Interviewer: A glutamate sits on a loop of our target, the small subunit of an NAD(P)H nitrite reductase from Gammaproteobacteria, and a nanobody binder is modelled against it.

The target reads: MSAAQNVMASEPQQVQWHYVCETNDLVTNSGVCALVDSQQVAIFSLKINGETQVFAISNYDPIGKANVLYRGLLGSIGGAPVVASPLYKEHYFLETGLCKEHDDVSVTAYAVKVEGEKVFVGV

The starting nanobody reads: EVKLVESGGGLVQPGGSLRLSCAASGSDFSILAMGWYRQTPGKQRDLVADITFRGFIYYGDSVKGRFTISRDNTKNTVYLQMNSLKPEDTAVYYCYGKIQYSPIYWGQGTQVTVSS

Computed backbone of the complex, before any changes:
């Protein structure tokens, strides 16, 4: 039971867009790791229903305590795209960063946009 | 800060239906996902269903085909239509919301009880 003791107005969430790479630098159904504003970011390109979509999450696996998620196995659970950690095989949903197996675990999921052939990550 | 308000729980007979709703309020933000977990006593919360900003939908295996999640993008509200309810669906249902740099936001929970 949470107490709504004070209503804190949330700041509008703003991200700073960082150019990371070109779309041709991404490998379909695979991940790459980039350093974006001093953060290790795993960037995945997947073909979903005939359309290429790009996702970005933190590369750090908080369960495995290592920066390895870019090497994980891509898949789908319940219709949603996931990556399985190469260490302990827990699944992270790519759009949200939520861990399927542990309700108290998540990773940062970053905003992504593609303009022309350029991939940007919002940090 | 995001505040989540759930409604729609209650007591229902097996085979019945309930509709849960959850509204997010409190700021200008992009919600990455909203959805529902459920918890029975002594167990970890299970992800029941969610819908993401890009429109991906997840359903847990035990509810697929019986539950339908939808989102009113103009109101930051999600709905869970729960049909063909079984006693095994009895749980506290928690709305959740996720944004990029914040922890997961949880609602207060609403009890759903399916019994004859």
């Amino acid at each position: 039971m949470s107490a709504a003791q004070n209503v804190m107005a949330s700041e509008p969430q703003q991200v700073q867009w960082h150019y990371v790479c070109e779309t041709n630098d991404l490998v379909t159904n695979s991940g790459v790791c980039a350093l974006v504003d001093s953060q290790q970011v795993a960037i995945f390109s997947l073909k979903i229903n005939g359309e290429t979509q790009v996702f970005a999450i933190s590369n750090y696996d908080p369960i495995g305590k290592a920066n390895v998620l870019y090497r994980g196995l891509l898949g789908s659970i319940g219709g949603a795209p996931v990556v399985a950690s190469p260490l302990y095989k827990e699944h992270y949903f790519l759009e949200t960063g939520l861990c399927k197996e542990h309700d108290d675990v998540s990773v940062t999921a970053y905003a992504v946009k593609v303009e022309g052939e350029k991939v940007f990550v919002g940090v | 800060e995001v505040k989540l308000v759930e409604s729609g729980g209650g007591l229902v007979q097996p085979g019945g239906s309930l509709r849960l709703s959850c509204a997010a309020s409190g700021s200008d933000f992009s919600i990455l996902a909203m959805g529902w977990y459920r918890q029975t006593p002594g167990k970890q919360r299970d992800l029941v269903a969610d819908i993401t900003f890009r429109g991906f939908i997840y359903y847990g295996d035990s509810v697929k085909g019986r539950f339908t999640i939808s989102r009113d993008n103009t109101k930051n509200t999600v709905y869970l239509q729960m049909n063909s309810l079984k006693p095994e669906d009895t749980a506290v249902y928690y709305c959740y919301g996720k944004i990029q740099y914040s922890p997961i936001y949880w609602g207060q929970g609403t009890q759903v009880t399916v019994s004859s």

What surrounds that glutamate?

Designer: It is the target's Glu95, and the binder's CDR2 loop gathers around it. CDR3 lies along target Leu98 and the stretch from Thr108 to Ala111, while the framework meets target Asp103. Numbering is sequential along each chain, not by an antibody scheme. All structures and outcomes here are computed, not measured.

Interviewer: The first step mutates the binder's CDR2 and CDR3: Phe53Tyr/Arg54Leu/Gln100Asp. What happens?

Designer: Predicted affinity decreases sharply, and no reliable pose emerges. Originally, binder Arg54 forms a salt bridge with target Glu95, hydrogen bonds to Gln53 and Val54, and rests on Phe55. Leucine cannot supply those polar side-chain contacts, though any of the three mutations could contribute.

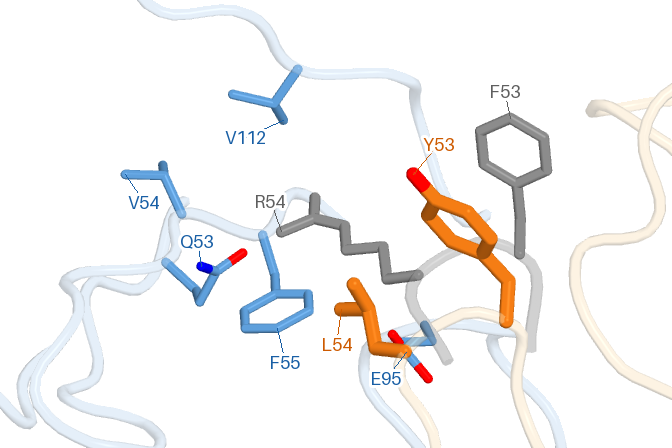
Arg54Leu and Phe53Tyr near target Gln53, Phe55 and Glu95, with old side chains gray, new ones orange and target residues blue. In every panel, a dashed line is a polar contact in that particular model; the text counts only contacts that most of the models share.

Interviewer: What about Phe56Tyr, in CDR2?

Designer: The predicted effect is strongly negative. Binder Phe56 nestles against target Ile48, Gln53, Phe55 and Pro81, whereas the tyrosine variant finds no convincing placement. This largely nonpolar patch may accommodate an added hydroxyl poorly.

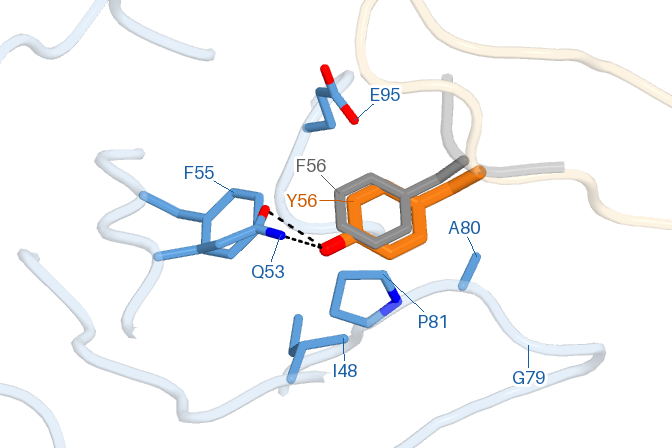
Phe56Tyr beside target Ile48, Gln53, Phe55 and Pro81.

Interviewer: And Gln100Glu, in CDR3?

Designer: Predicted binding is greatly reduced, with no dependable pose. Binder Gln100 lies on target Ala109 and Tyr110 and hydrogen bonds to the backbone of Ala111 and Gly122. Glutamate has nearly the same shape, so its negative charge is the likely problem.

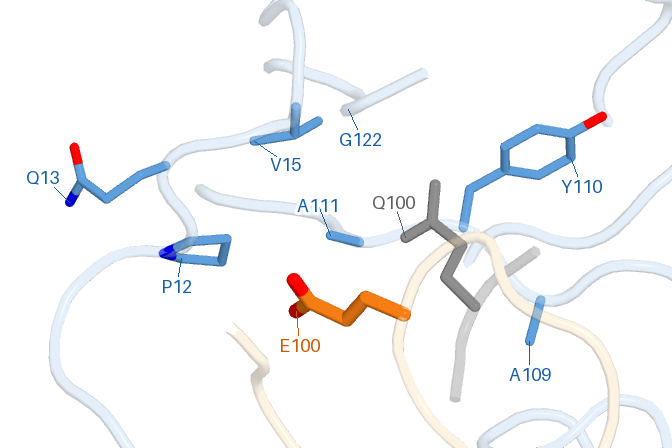
Gln100Glu near target Ala109, Tyr110, Ala111 and Gly122.

Interviewer: How does Ser27Gly, in CDR1, fare?

Designer: Predicted binding is essentially unchanged. The serine only grazes target Ser10, and glycine makes no lasting contact, so little seems at stake. The starting sequence remains the working design.

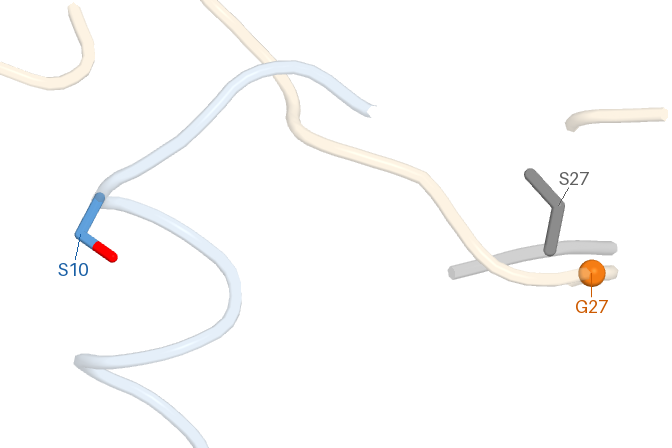
Ser27Gly near target Ser10.

Interviewer: What does Arg54Glu/Tyr58Lys do?

Designer: Predicted affinity falls steeply, and the complex cannot be placed with confidence. Binder position 54 would now bring a negative charge toward target Glu95. Position 58 loses the ring that lay against target Ile77, Gly78, Phe93 and Lys100. Either could be costly.

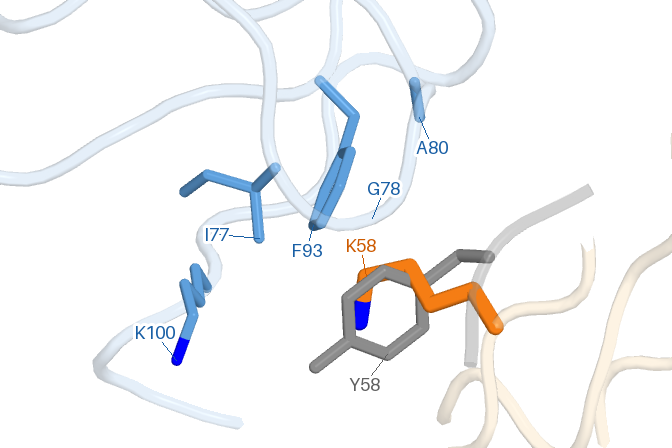
Tyr58Lys beside target Ile77, Gly78, Phe93 and Lys100.

Interviewer: And Arg54Asp alone?

Designer: Again the predicted effect is strongly negative, with no credible pose, so changing this position is enough. Aspartate probably cannot reach the arginine's hydrogen-bond partners, and it would repel target Glu95.

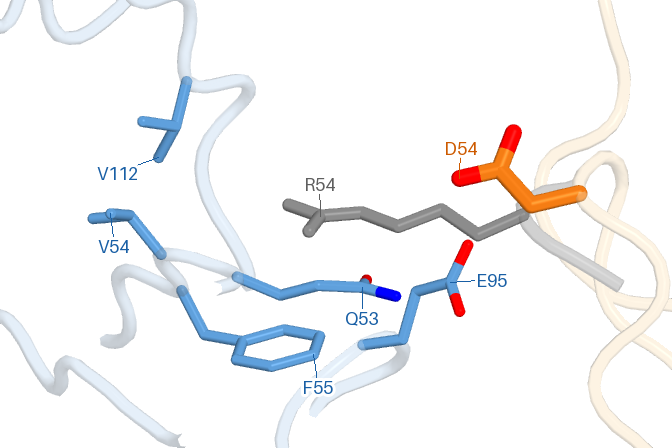
Arg54Asp laid onto the earlier design's pose, near target Gln53, Val54, Phe55 and Glu95.

Interviewer: What comes of Phe53Tyr/Gln100Leu?

Designer: Predicted affinity increases, and this becomes the working design. The pose shifts. Binder Tyr53 keeps its backbone hydrogen bond to target Glu95 and adds contact with Met8 and Ala9. Leu100 meets target Pro12, while binder Tyr101 takes over the hydrogen bonds to the Ala111 and Gly122 backbone. That handover may make the glutamine dispensable, but the credit cannot be divided between the mutations.

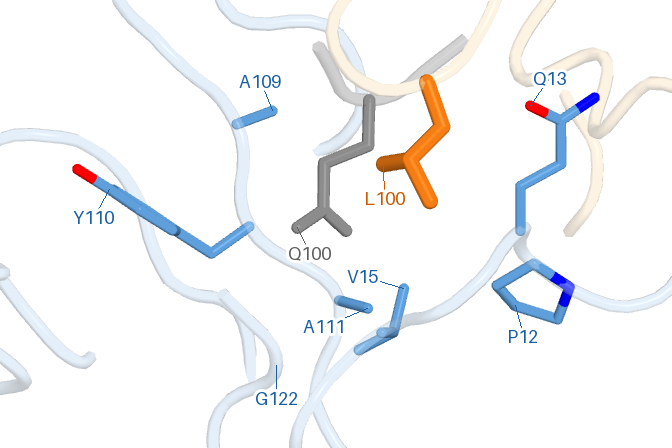
Gln100Leu among target Pro12, Ala109, Tyr110, Ala111 and Gly122.

Interviewer: What about Phe29Tyr, in CDR1?

Designer: Predicted binding is improved, and the mutation is carried forward. Binder Phe29 had a backbone hydrogen bond to target Ser10, yet Tyr29 has no persistent contact. CDR1 also lets go of target Met8 and Glu11, while binder Leu32 gains contact with Glu95 and Leu100 with Ala111. The benefit may be indirect, through how the loops settle.

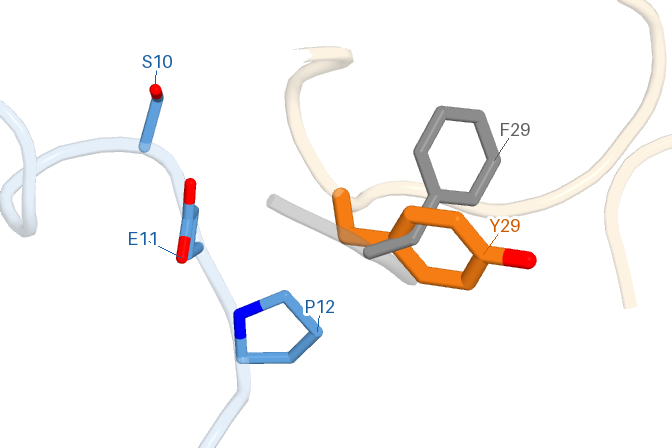
Phe29Tyr near target Ser10, Glu11 and Pro12.

Interviewer: How does Phe56Tyr/Leu100Phe compare with that working design?

Designer: Predicted affinity decreases, so neither mutation stays. In a shifted pose, binder Tyr56 lies on target Gly79, Ala80 and Pro81, away from Ile48, Gln53 and Phe55. Phe100 keeps the leucine's contacts with target Ala109 through Ala111 but loses Gln13, and binder Arg45 leaves target Asp103. Given its earlier result, Tyr56 is the likelier cause.

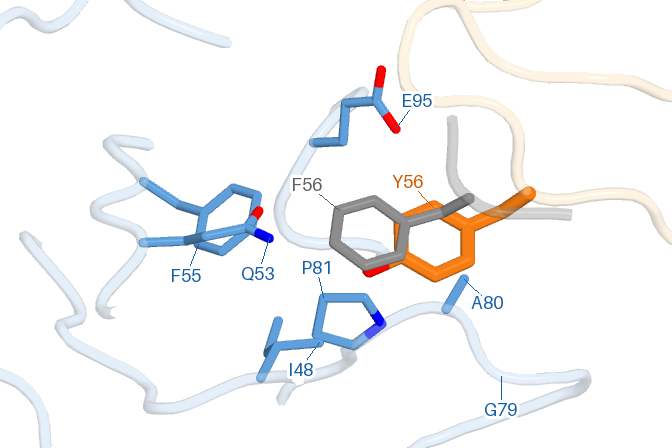
Phe56Tyr among target Phe55, Gly79, Ala80 and Pro81.

Interviewer: And Asp28Pro, in CDR1?

Designer: The predicted effect is negative and large. The aspartate only brushes target Pro12, and proline makes no stable contact. Elsewhere, hydrogen bonds to target Glu95 and Thr96 appear, while one to Gly78 disappears, as does binder Tyr58's contact with Lys100. These exchanges do not clearly explain so large a drop.

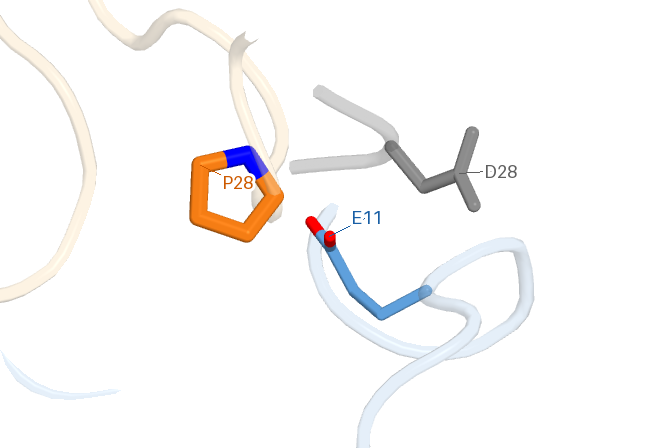
Asp28Pro near target Glu11, with the old binder laid onto the new pose.

Interviewer: What happens with Asp28Pro/Tyr58Phe/Tyr96Phe?

Designer: Predicted binding is improved, and all three join the working design. The pose moves, bringing binder Pro28 against target Gln13. Phe58 retains target Phe93 from the tyrosine's wider contacts, and binder Phe96 has only a light touch on Leu98. Binder Ala33 and Thr52 now meet target Thr96. Since the proline alone fared badly, its effect apparently depends on removing one or both hydroxyls.

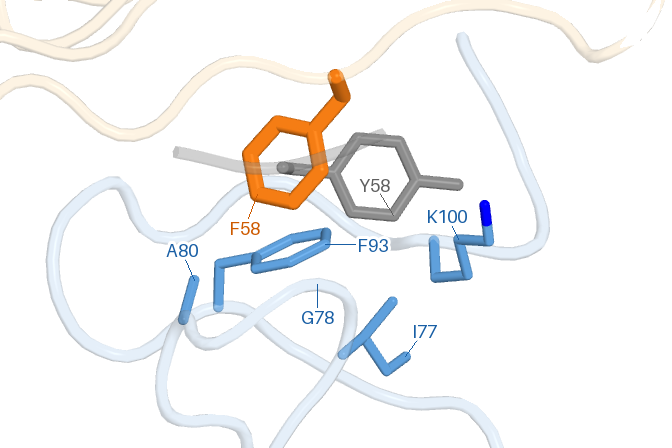
Tyr58Phe beside target Ile77, Gly78, Ala80 and Phe93.

Interviewer: And Leu100Tyr/Ile104Thr, both in CDR3?

Designer: Predicted binding is about the same, and the working design stands. Binder Tyr100 keeps target Ala109 through Ala111 and adds Pro12, while the smaller Thr104 loosens the isoleucine's contact with Leu98 and Ser106. A gain and a loss may cancel, or both may be minor.

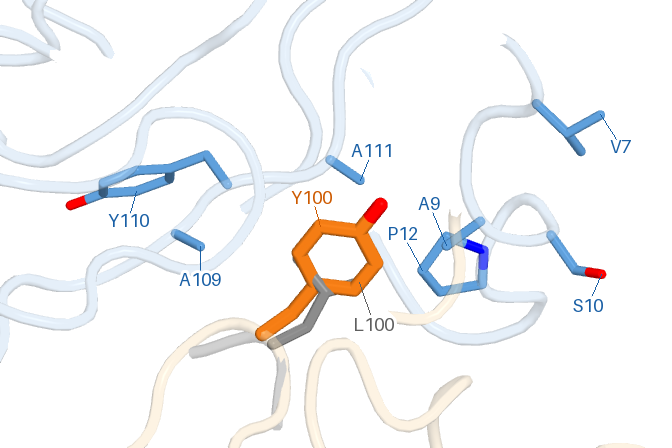
Leu100Tyr near target Pro12, Ala109, Tyr110 and Ala111.

Interviewer: What does Pro103Gly do in that loop?

Designer: The predicted effect is positive, and the glycine is kept. Both residues merely skim target Ser106, so contacts do not account for it. A more flexible backbone might help CDR3 settle.

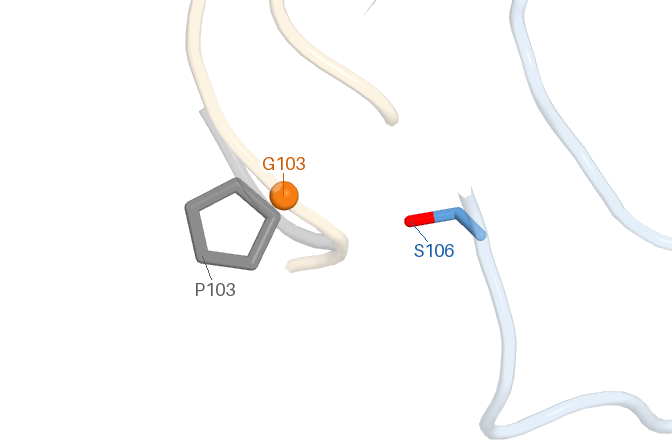
Pro103Gly beside target Ser106.

Interviewer: How about Leu32Asp/Phe56Val?

Designer: Predicted affinity decreases heavily, and no trustworthy pose remains. Binder Leu32 rests on target Thr96, and Phe56 now covers Gly79, Ala80 and Pro81. Aspartate would put a negative charge near target Glu95, and valine offers less surface than a ring. Their effects cannot be separated.

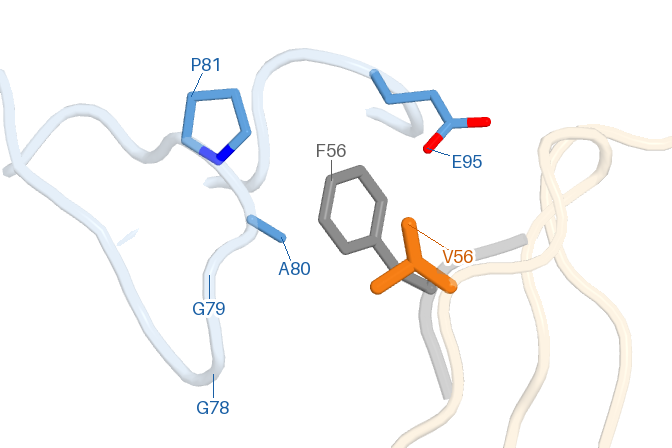
Phe56Val laid onto the earlier design's pose, near target Gly79, Ala80 and Pro81.

Interviewer: And Leu32Gln/Arg54Trp?

Designer: Predicted binding is much reduced, again without a settled pose. Glutamine makes the contact with target Thr96 more polar. Tryptophan is large but rigid, and probably cannot reproduce the arginine's fit against target Gln53, Phe55 and Glu95. Either or both may be responsible.

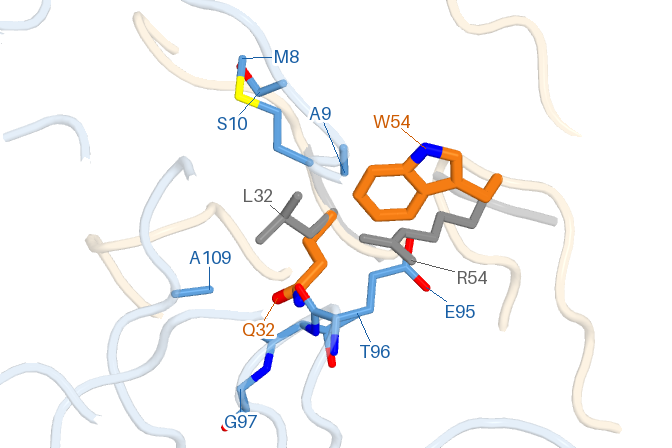
Arg54Trp and Leu32Gln laid onto the earlier design's pose, near target Glu95, Thr96 and Gly97.

Interviewer: What about Arg54Asn?

Designer: The predicted effect is strongly negative, and the pose is uncertain. In the working design, binder Arg54 hydrogen bonds to target Gln53 and lies against Phe55 and Glu95, though without the original salt bridge. Asparagine can hydrogen bond but is short and neutral, suggesting that reach, positive charge or both matter.

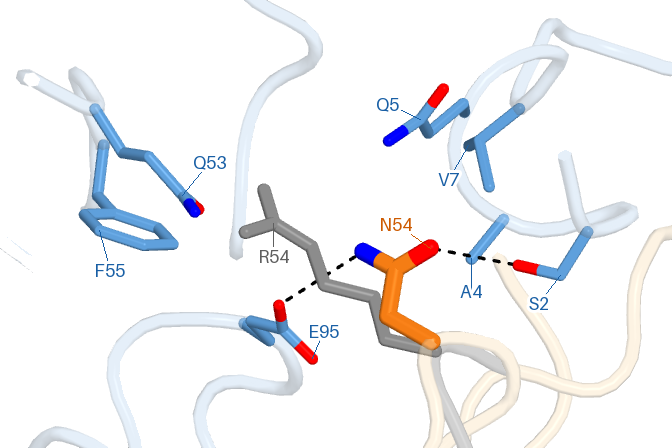
Arg54Asn near target Gln53, Phe55 and Glu95.

Interviewer: Which design is best overall?

Designer: The one carrying Asp28Pro/Phe29Tyr/Phe53Tyr/Tyr58Phe/Tyr96Phe/Gln100Leu/Pro103Gly. Its predicted binding is greatly improved over the start, and its interface is modelled with confidence.

Its sequence is: EVKLVESGGGLVQPGGSLRLSCAASGSPYSILAMGWYRQTPGKQRDLVADITYRGFIFYGDSVKGRFTISRDNTKNTVYLQMNSLKPEDTAVYYCFGKILYSGIYWGQGTQVTVSS

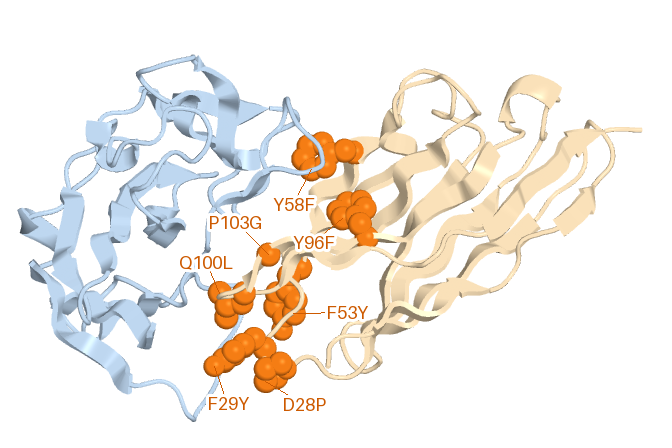
The whole final complex, with the target pale blue, the binder pale orange and side chains that differ from the start as orange spheres.

Interviewer: So what does this target want from a binder?

Designer: The predictions favor a CDR2 built around target Glu95, with hydrogen bonds from binder Thr52 and the backbone of positions 53 and 54. They favor arginine at 54, reaching target Gln53 and Phe55. Phenylalanine suits position 56, against target Gly79 to Pro81, and position 58, against Phe93. Binder Leu32 and Ala33 supply nonpolar contact with target Thr96.

In CDR3, they favor an uncharged residue such as leucine at 100, over target Ala109 to Ala111, with binder Tyr101 hydrogen bonding to the nearby backbone and glycine at 103. Binder Lys98 bonds to the backbone of target Thr96 and Val107, and Ile104 covers Leu98. Framework Arg45 pairs with target Asp103, although its importance is untested.

The predictions argue against replacing binder Arg54, placing an acid at 100, or using tyrosine or valine at 56. Polar residues at 32 and lysine at 58 are also suspect, but these and Val56 appear only in combinations. Proline at 28 is favored only in the company of Tyr58Phe/Tyr96Phe.